# Reshaping a nanobody against an MPN domain, one step at a time

The surface covered by this nanobody is a mixed one. Two helices present acidic side chains beside greasy ones, and next to them lie a short piece of strand and the loops near the end of the chain, where leucine and valine sit among polar and basic residues. It belongs to the MPN domain of UPF0758 protein PCC7424_2073 from Gloeothece citriformis. The binding effects described here, like the structures, were computed rather than measured.

Target sequence: VEINDPVSAVAALSHDLMWQNQERFAIVLLNVKNQIIGTKLISIGTATETLVHPREIFREVLKQGATKLIIGHNHPSGNVAPSQEDIDLTEQLLKAATFLNFPLLDHLILGNGNHQSLRTVTDL

Starting nanobody: DVQLQASGGGSVQAGGSLRLSCVASQNVNSFISTGWYRQVPGSQRERVALILAGQTFYAGSVEGRFTISRDNAKNSIYLQMNNLKPEDSAVYYCRALSDNPYWGQGTQVTVSS

This is the structural model for those sequences.
């Protein structure tokens, strides 16, 4: 399965995230051809700050040999507007990705059939 | 090492407008994020506006009134502040994130009723 646009990225994350009644964080691991080589659920519930950390995310990236990453989480309310914490996490992850010269293609927020990108995936 | 120079503060009556400018020592499109923060004495700095990965985000208290923008040819980040209210009075700081967060010096905005 190849990620070519935001719709395909949302589809890749939707099984784990879209309709869940608890907040979840998941990643999509991609190869150089934008093909999915794995998906991983990183955390469930509100104690996510320790588990959703650049070290833990990039540990999984390196373990699987991915060359690109998409991350997502859901808002069970269906309101996909980013919180301050979502923005802070995205900054932290982009900083780590930039340092490692590793593309973080998007951070998507999903809920009740809606989505919001914290980074545009328009050039996949 | 990144340097930021903020300017454009001043005194204005409620309902007025100000435009803050922040000149960076490098291309502003190269930063992970750029933003404006403000601080009232005795409080922590709060994020007012942010450009992150090409998208803009605003604090709820300023949405619809403030606009952040950047001009890479001038290495500059701007905050257009319209319909100013007395509660907008604060020292405003620009911030840019790359390998580290970098801050400009503050510029005072004072809004009188």
């Amino acid at each position: 399965v190849e990620i070519n646009d935001p719709v395909s990225a949302v589809a890749a994350l939707s099984h784990d995230l879209m309709w869940q009644n608890q907040e979840r964080f998941a990643i999509v691991l991609l190869n150089v051809k934008n093909q999915i080589i794995g998906t991983k659920l990183i955390s469930i519930g509100t104690a996510t700050e320790t588990l959703v950390h650049p070290r833990e995310i990039f540990r999984e990236v390196l373990k699987q040999g991915a060359t690109k990453l998409i991350i997502g989480h859901n808002h069970p309310s269906g309101n996909v507007a980013p919180s301050q914490e979502d923005i802070d996490l995205t900054e932290q992850l982009l900083k780590a990705a930039t340092f490692l010269n590793f593309p973080l293609l998007d951070h998507l927020i999903l809920g009740n059939g809606n989505h919001q990108s914290l980074r545009t995936v328009t050039d996949l | 090492d990144v340097q930021l120079q903020a300017s454009g503060g001043g005194s204005v009556q409620a309902g007025g407008s100000l435009r803050l400018s922040c000149v960076a020592s490098q291309n502003v499109n190269s930063f992970i994020s750029t933003g404006w923060y403000r601080q009232v004495p005795g409080s922590q700095r709060e994020r007012v506006a942010l450009i992150l990965a090409g998208q803009t985000f605003y604090a709820g208290s300023v949405e619809g009134r403030f606009t952040i923008s950047r001009d890479n040819a001038k290495n500059s980040i701007y905050l257009q502040m319209n319909n100013l209210k007395p509660e907008d009075s604060a020292v405003y700081y620009c911030r840019a994130l790359s390998d580290n967060p970098y801050w400009g010096q503050g510029t005072q905005v004072t809004v009188s009723s």

Residue numbers simply count along each chain as shown, so the nanobody's do not follow an antibody numbering scheme. On the target, the helices contribute Gln84, Ile87, Asp88, Thr90, Glu91, Leu94 and Lys95; the strand gives Asp106; the loops supply Pro82, Leu104, Leu105 and the stretch from Leu118 to Leu124.

In the starting model, the nanobody's CDR1 and CDR3 sat over the helix around Glu91 and Lys95, while CDR2 reached from that helix to the loop at Leu118. Framework Arg47 paired with the target's Asp88 and hydrogen-bonded to Gln84. Below, "the parent" is the highest-ranked design at that point, and each step starts from it.

## Step 1: histidine in place of Ser98

Ser98 lies in CDR3, at the edge of the interface, where it made only a marginal contact with the target's Lys95. The mutation exchanged a small polar side chain for a larger aromatic one.

The variant ranked about the same, so the parent was kept. His98 made no lasting contact with the target, which fits a position that had little to lose or gain.

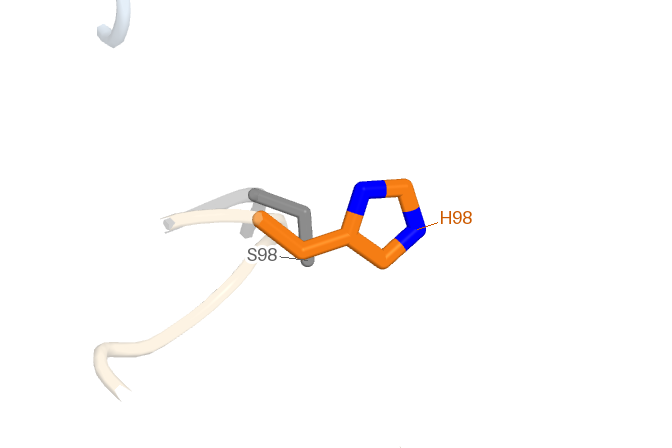
Close-up of histidine in place of Ser98, with the old side chain gray and the new one orange; no target residue (blue in these views) is close enough to be drawn. Dashes in these pictures mark polar contacts in a single prediction; only those that persist from model to model count as bonds in the text.

## Step 2: leucine in place of Ile32

Ile32, in CDR1, rested against the target's Leu94 and Lys95. Leucine has the same number of carbons, branched differently.

This one ranked worse, and the parent stayed. Leu32 still met Leu94 and Lys95, and Leu50 gained a contact with Ile87, but Leu52 let go of Leu94. The altered branching may have disturbed the neighboring fit, though the contacts give only a weak explanation.

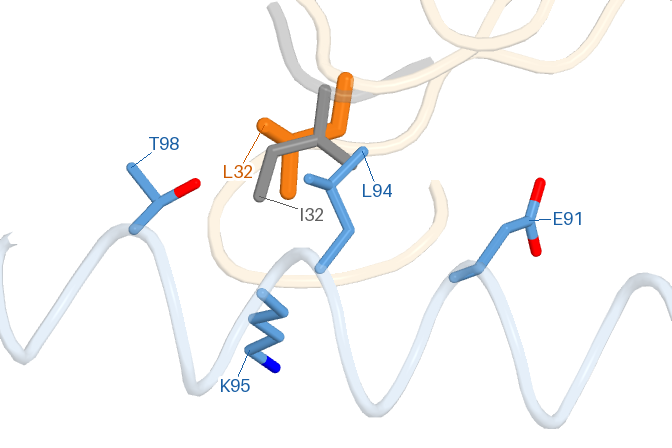
Close-up of leucine in place of Ile32, with the target's Glu91, Leu94, Lys95 and Thr98.

## Step 3: glycine in place of Leu52, leucine in place of Ala53, serine in place of Asp99

Two of these mutations fall in CDR2 and one in CDR3. Leu52 lay against the target's Thr90, Glu91 and Leu94; Ala53 touched Arg119; Asp99 used its backbone to hydrogen-bond with Lys95.

The triple variant ranked far worse and was dropped. Its modelled placement was too uncertain for any new contacts to be read. Glycine has no side chain with which to replace Leu52's greasy contacts, a plausible part of the loss, but the three mutations cannot be separated.

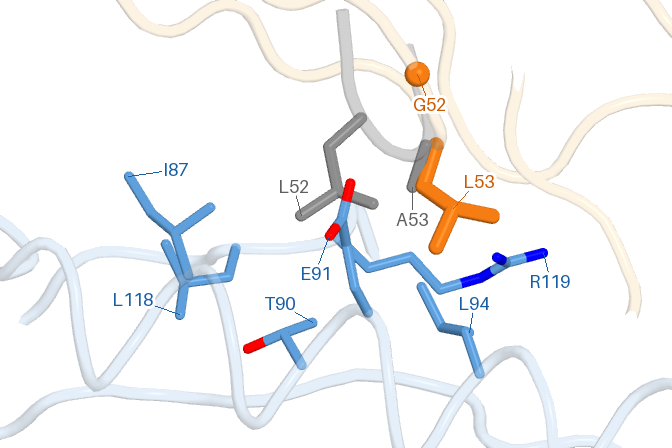
Close-up of glycine in place of Leu52 and leucine in place of Ala53, laid onto the earlier pose, with the target's Ile87, Thr90, Glu91, Leu94, Leu118 and Arg119.

## Step 4: glycine in place of Ala53, leucine in place of Phe57, histidine in place of Arg95

Ala53 touched the target's Arg119. Phe57, also in CDR2, lay against Pro82, Ile87 and Leu118, and Arg95 in CDR3 formed a salt bridge with Glu91.

Again the ranking was far worse, and the parent was unchanged. No dependable pose emerged, so the new contacts are unknown. Histidine is a weaker positive partner for Glu91 than arginine, which may have contributed, but nothing here singles out one mutation.

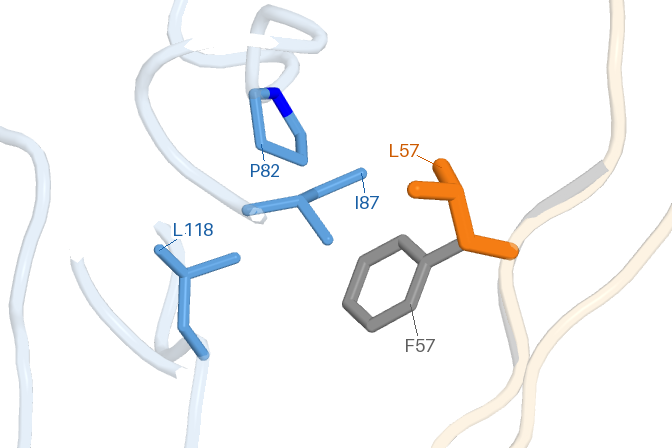
Close-up of leucine in place of Phe57, laid onto the earlier pose, with the target's Pro82, Ile87 and Leu118.

## Step 5: histidine in place of Ile32, threonine in place of Ser33, alanine in place of Ser98

Ile32 lay on the target's Leu94 and Lys95. Its neighbor Ser33 hydrogen-bonded to Glu91, and Ser98 had only its marginal contact with Lys95.

Together these mutations ranked far worse, leaving the parent in place. The model could not settle on a position for the variant. Histidine is more polar than isoleucine and so probably a poorer match for Leu94, yet the share owed to each mutation stays open.

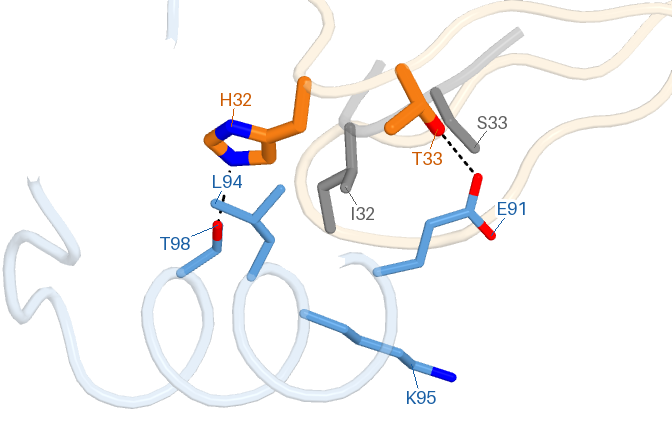
Close-up of histidine in place of Ile32 and threonine in place of Ser33, with the target's Glu91, Leu94, Lys95 and Thr98.

## Step 6: lysine in place of Ile32, serine in place of Ala53, histidine in place of Phe57

The old residues were Ile32 against the target's Leu94 and Lys95, Ala53 against Arg119, and Phe57 among Pro82, Ile87 and Leu118.

The result ranked far worse, and the parent held. With the predicted pose unreliable, there are no new contacts to describe. Lys32 would bring a positive charge close to the target's own Lys95, a likely source of repulsion, although the other two mutations may matter as much.

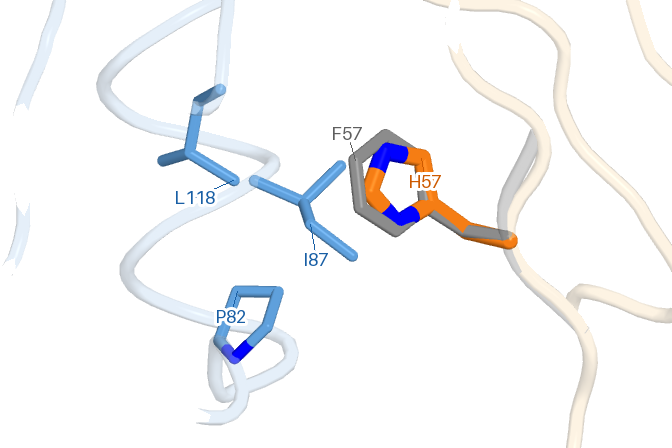
Close-up of histidine in place of Phe57, laid onto the earlier pose, with the target's Pro82, Ile87 and Leu118.

## Step 7: tryptophan in place of Gln55, leucine in place of Phe57, histidine in place of Ser98

Gln55, in CDR2, made hydrogen bonds to the backbone of the target's Ser117 and to Thr120, and lay against Leu118. Phe57 met Pro82, Ile87 and Leu118. Ser98 still did little.

This combination ranked better and became the new parent, carrying all three mutations. The nanobody shifted on the surface. Trp55 now covered Leu105, Asp106, Leu118 and Arg119, and Leu57 met Leu118, Val121 and Leu124. Ala53 moved from Arg119 to Leu94, and Arg47 lost its salt bridge with Asp88. Broader greasy contact probably outweighed the lost polar bonds. His98 remained marginal, but Trp55 and Leu57 cannot be told apart here.

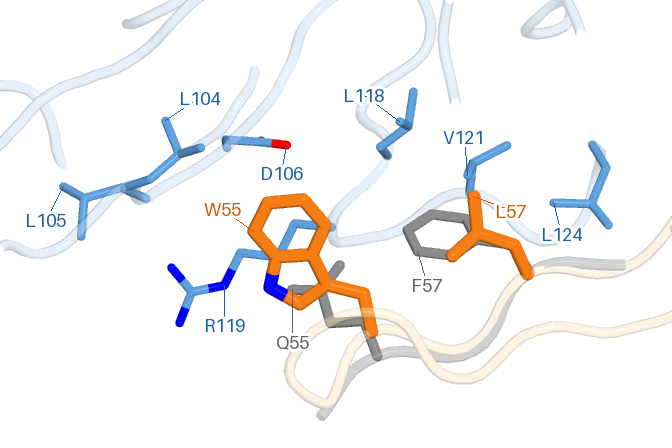
Close-up of tryptophan in place of Gln55 and leucine in place of Phe57, with the old binder laid onto the new pose and the target's Leu104, Leu105, Asp106, Leu118, Arg119, Val121 and Leu124.

## Step 8: isoleucine in place of Leu52, lysine in place of Trp55, phenylalanine in place of Leu57

All three positions are in CDR2. Leu52 touched the target's Thr90, Glu91 and Leu94; Trp55 covered Leu105, Asp106, Leu118 and Arg119; Leu57 met Leu118, Val121 and Leu124.

The variant ranked worse, so the parent kept its place. Ile52 held the same contacts as Leu52. Lys55 touched Ser117, Arg119 and Thr120, while Phe57 turned to Pro82, Gln116 and Leu118. The pose moved again, costing Ile32 its contact with Thr98 and Ala53 its contact with Leu94. Lysine lacks tryptophan's broad aromatic surface, a reasonable but unisolated cause.

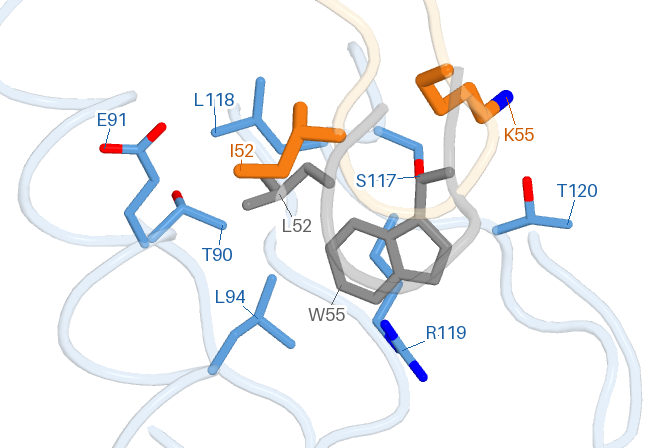
Close-up of lysine in place of Trp55 and isoleucine in place of Leu52, with the target's Thr90, Glu91, Leu94, Ser117, Leu118, Arg119 and Thr120.

## Step 9: valine in place of Ala53, serine in place of Leu57, phenylalanine in place of Leu97

In the parent, Ala53 lay on the target's Leu94, Leu57 on Leu118, Val121 and Leu124, and Leu97, in CDR3, against Glu91.

The trio ranked better, and all three mutations passed into the new parent. Val53 and Phe97 kept their predecessors' partners, while Ser57 retained only Val121. Elsewhere, Tyr37 gained a hydrogen bond to Gln84 and Arg47 one to the backbone of Pro82. The larger side chains at 53 and 97 may have helped, but their effects were not separated.

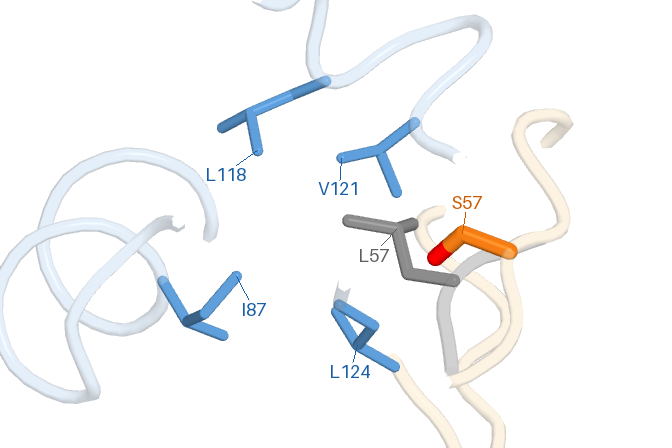
Close-up of serine in place of Leu57, with the target's Ile87, Leu118, Val121 and Leu124.

## Step 10: glycine in place of Ser57, phenylalanine in place of Tyr58, histidine in place of Phe97

Ser57 touched the target's Val121. Tyr58, next to it, joined Leu124 through a hydrogen bond between the two backbones, and Phe97 lay against Glu91.

This variant ranked far worse and went no further. Gly57 had only a faint contact with Leu124, but Phe58 preserved the backbone bond and His97 even added a hydrogen bond to Glu91. The contacts do not account for so large a drop.

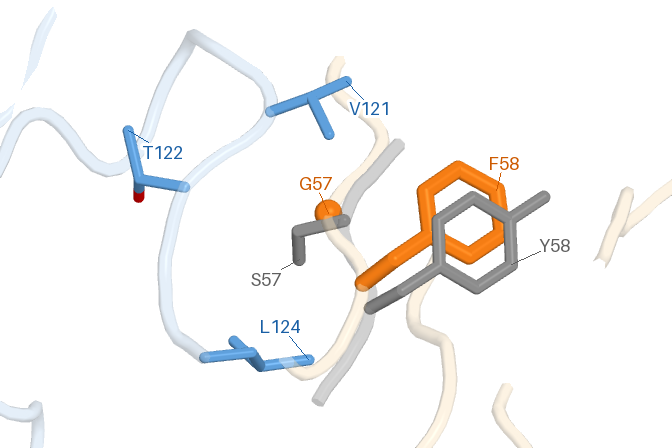
Close-up of phenylalanine in place of Tyr58 and glycine in place of Ser57, with the target's Val121, Thr122 and Leu124.

## Step 11: phenylalanine in place of Leu50, lysine in place of Ser57, methionine in place of Arg95

Leu50, at the start of CDR2, sat against the target's Ile87 and Leu124. Ser57 touched Val121, and Arg95 now formed salt bridges with both Asp88 and Glu91.

The ranking was far worse, and the parent remained. No trustworthy pose was predicted. Methionine has no charge with which to answer Asp88 and Glu91, so losing those salt bridges may be part of the story, with the other two mutations still in play.

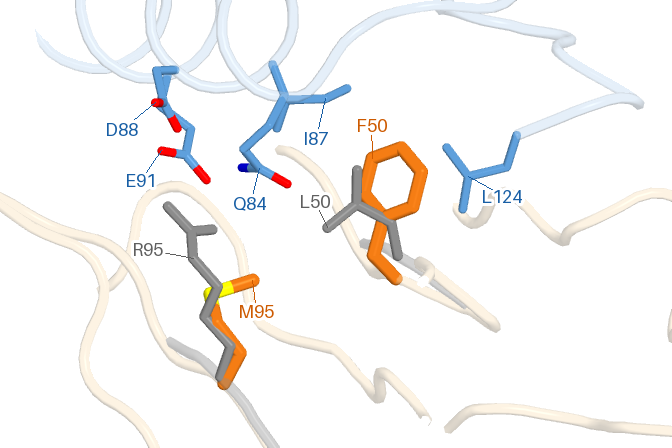
Close-up of methionine in place of Arg95 and phenylalanine in place of Leu50, laid onto the earlier pose, with the target's Gln84, Ile87, Asp88, Glu91 and Leu124.

## Step 12: leucine in place of Ser57

This single mutation put leucine back at position 57, where the parent's serine reached only the target's Val121.

It ranked better and became the parent. Leu57 again met Leu118, Val121 and Leu124, while Leu52 loosened from Leu94. Because nothing else changed, the predicted gain belongs to this mutation, and a greasy side chain among greasy neighbors is the likely reason.

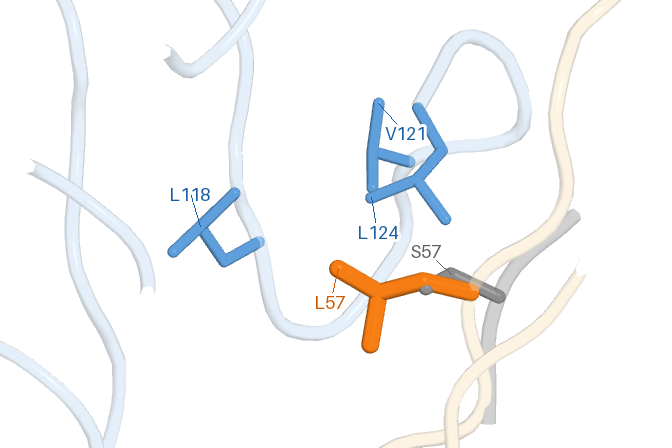
Close-up of leucine in place of Ser57, with the target's Leu118, Val121 and Leu124.

## Step 13: asparagine in place of Tyr58

Tyr58 was linked to the target's Leu124 by the hydrogen bond between their backbones. Asparagine is smaller and not aromatic.

On its own, the mutation ranked far worse, and Tyr58 was retained. Asn58 had no lasting contact with the target, and Leu50 also lost Leu124. Any residue has a backbone to offer, so the tyrosine ring probably helps keep this stretch in place.

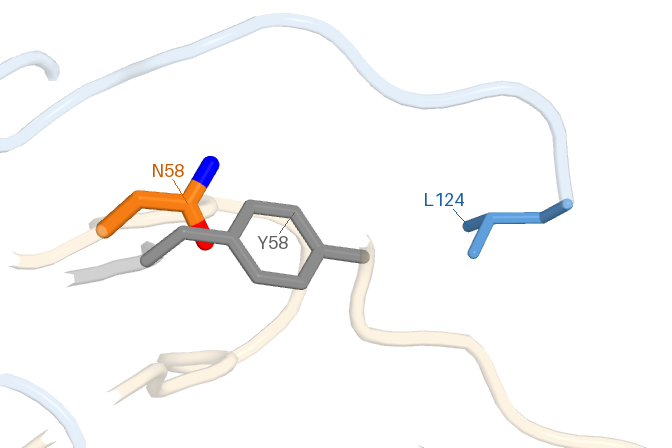
Close-up of asparagine in place of Tyr58, with the target's Leu124.

## Step 14: lysine in place of Trp55

By now Trp55 covered a wide area of the target: Thr90, Leu94, Leu104, Leu105, Asp106, Leu118 and Arg119. Here lysine replaced it alone.

The variant ranked worse, and the parent stood. The pose shifted, and Lys55 kept only Leu118. Leu52 picked up Thr90, Leu94 and Leu118, but Arg47 lost its contacts with Gln84, Ile87 and Leu124. A slim, charged chain probably cannot replace the broad ring system.

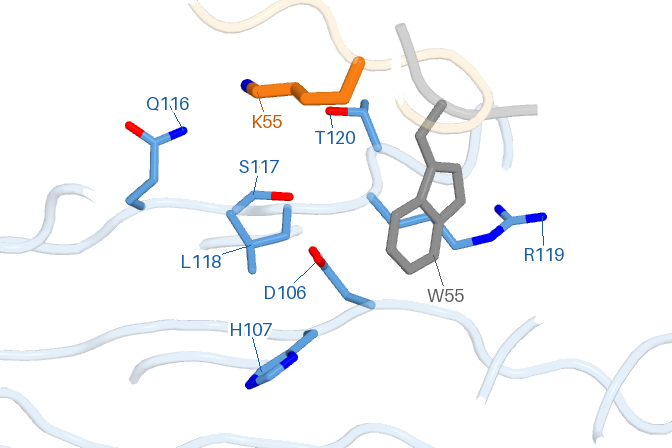
Close-up of lysine in place of Trp55, with the target's Asp106, His107, Gln116, Ser117, Leu118, Arg119 and Thr120.

## Step 15: methionine in place of Ile32, lysine in place of Tyr58, methionine in place of Phe97

Ile32 touched the target's Glu91 and Lys95, Tyr58 shared its backbone bond with Leu124, and Phe97 lay on Glu91.

The three together ranked far worse and were not adopted. Met32 kept only Lys95, Met97 stayed on Glu91, and Lys58 had no lasting contact. New hydrogen bonds from Thr56 to Thr120 and Thr122 did not make up the difference. Losing the aromatic ring at 58 is a likely contributor, in line with the asparagine variant.

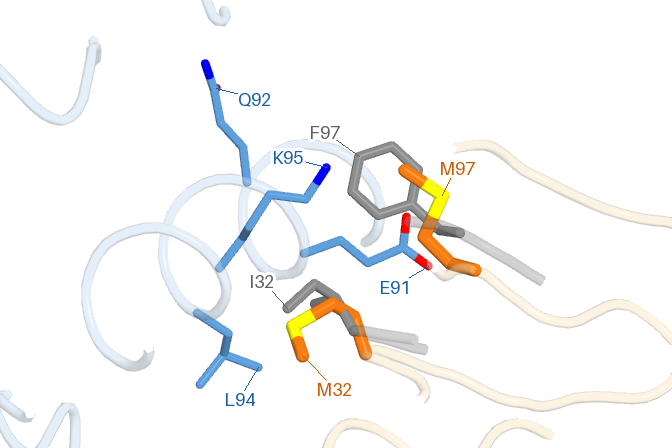
Close-up of methionine in place of Ile32 and methionine in place of Phe97, with the target's Glu91, Gln92, Leu94 and Lys95.

## Step 16: glutamate in place of Leu50, proline in place of Leu52, asparagine in place of Leu57

Leu50 met the target's Ile87 and Leu124. Leu52 had only light contact with the helix from Ile87 to Leu94, and Leu57 sat among Leu118, Val121 and Leu124.

This variant ranked far worse, and the parent was left as it was. Its pose could not be predicted with confidence. Glu50 and Asn57 would both set polar groups against greasy residues, a probable handicap, though proline may also have played a part.

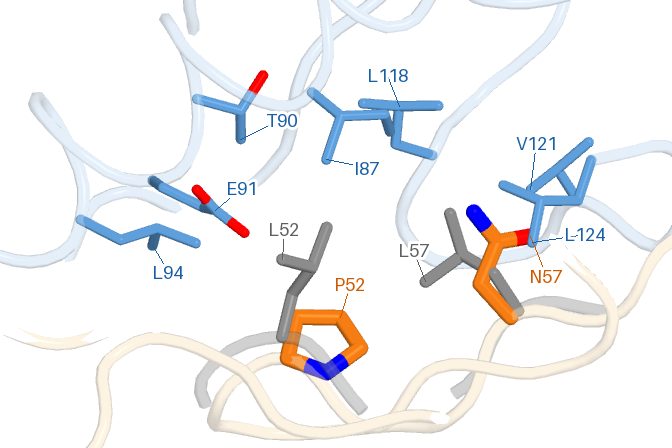
Close-up of asparagine in place of Leu57 and proline in place of Leu52, laid onto the earlier pose, with the target's Ile87, Thr90, Glu91, Leu94, Leu118, Val121 and Leu124.

## The final design

The highest-ranked design was the one from step 12. It differs from the start by Val53, Trp55, Leu57, Phe97 and His98, and it ranked far better than the starting nanobody, with a confidently predicted interface.

Final nanobody: DVQLQASGGGSVQAGGSLRLSCVASQNVNSFISTGWYRQVPGSQRERVALILVGWTLYAGSVEGRFTISRDNAKNSIYLQMNNLKPEDSAVYYCRAFHDNPYWGQGTQVTVSS

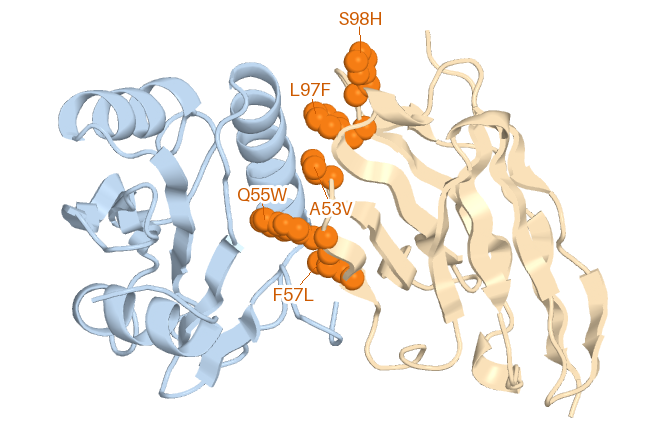
The whole final complex, with the target pale blue, the nanobody pale orange and the side chains that differ from the start shown as orange spheres.

## What this target wants from a binder

The predictions favor a CDR2 that lays greasy and aromatic side chains over the target's loops. The clearest evidence is at positions 55, 57 and 58, each tested by a single mutation. Position 55 favors a broad aromatic such as tryptophan over lysine. Position 57 favors leucine over serine, since it reaches Leu118, Val121 and Leu124. Position 58 favors tyrosine over asparagine, to keep the backbone bond with Leu124; phenylalanine kept that bond too, but in a variant that ranked far worse.

Toward the helix, Ile32 outranked leucine in a direct swap, and every other replacement there came in a losing combination. Leu50 faces Ile87 and Leu124, where a greasy side chain of moderate size looks suitable, though phenylalanine and glutamate were tried only alongside other mutations. Arg95 suits the acidic pair Asp88 and Glu91, with the same caution about its replacements. Valine at 53 and phenylalanine at 97 arrived in a winning combination, so their own worth is unproven. Position 98 seems to matter little, as serine and histidine ranked about the same.

What the predictions advise against is polar or charged side chains facing the Leu118 to Leu124 loop, and giving up the positive charge opposite Asp88 and Glu91. The first rests partly on single mutations; the second comes only from combinations and is better held as a working assumption.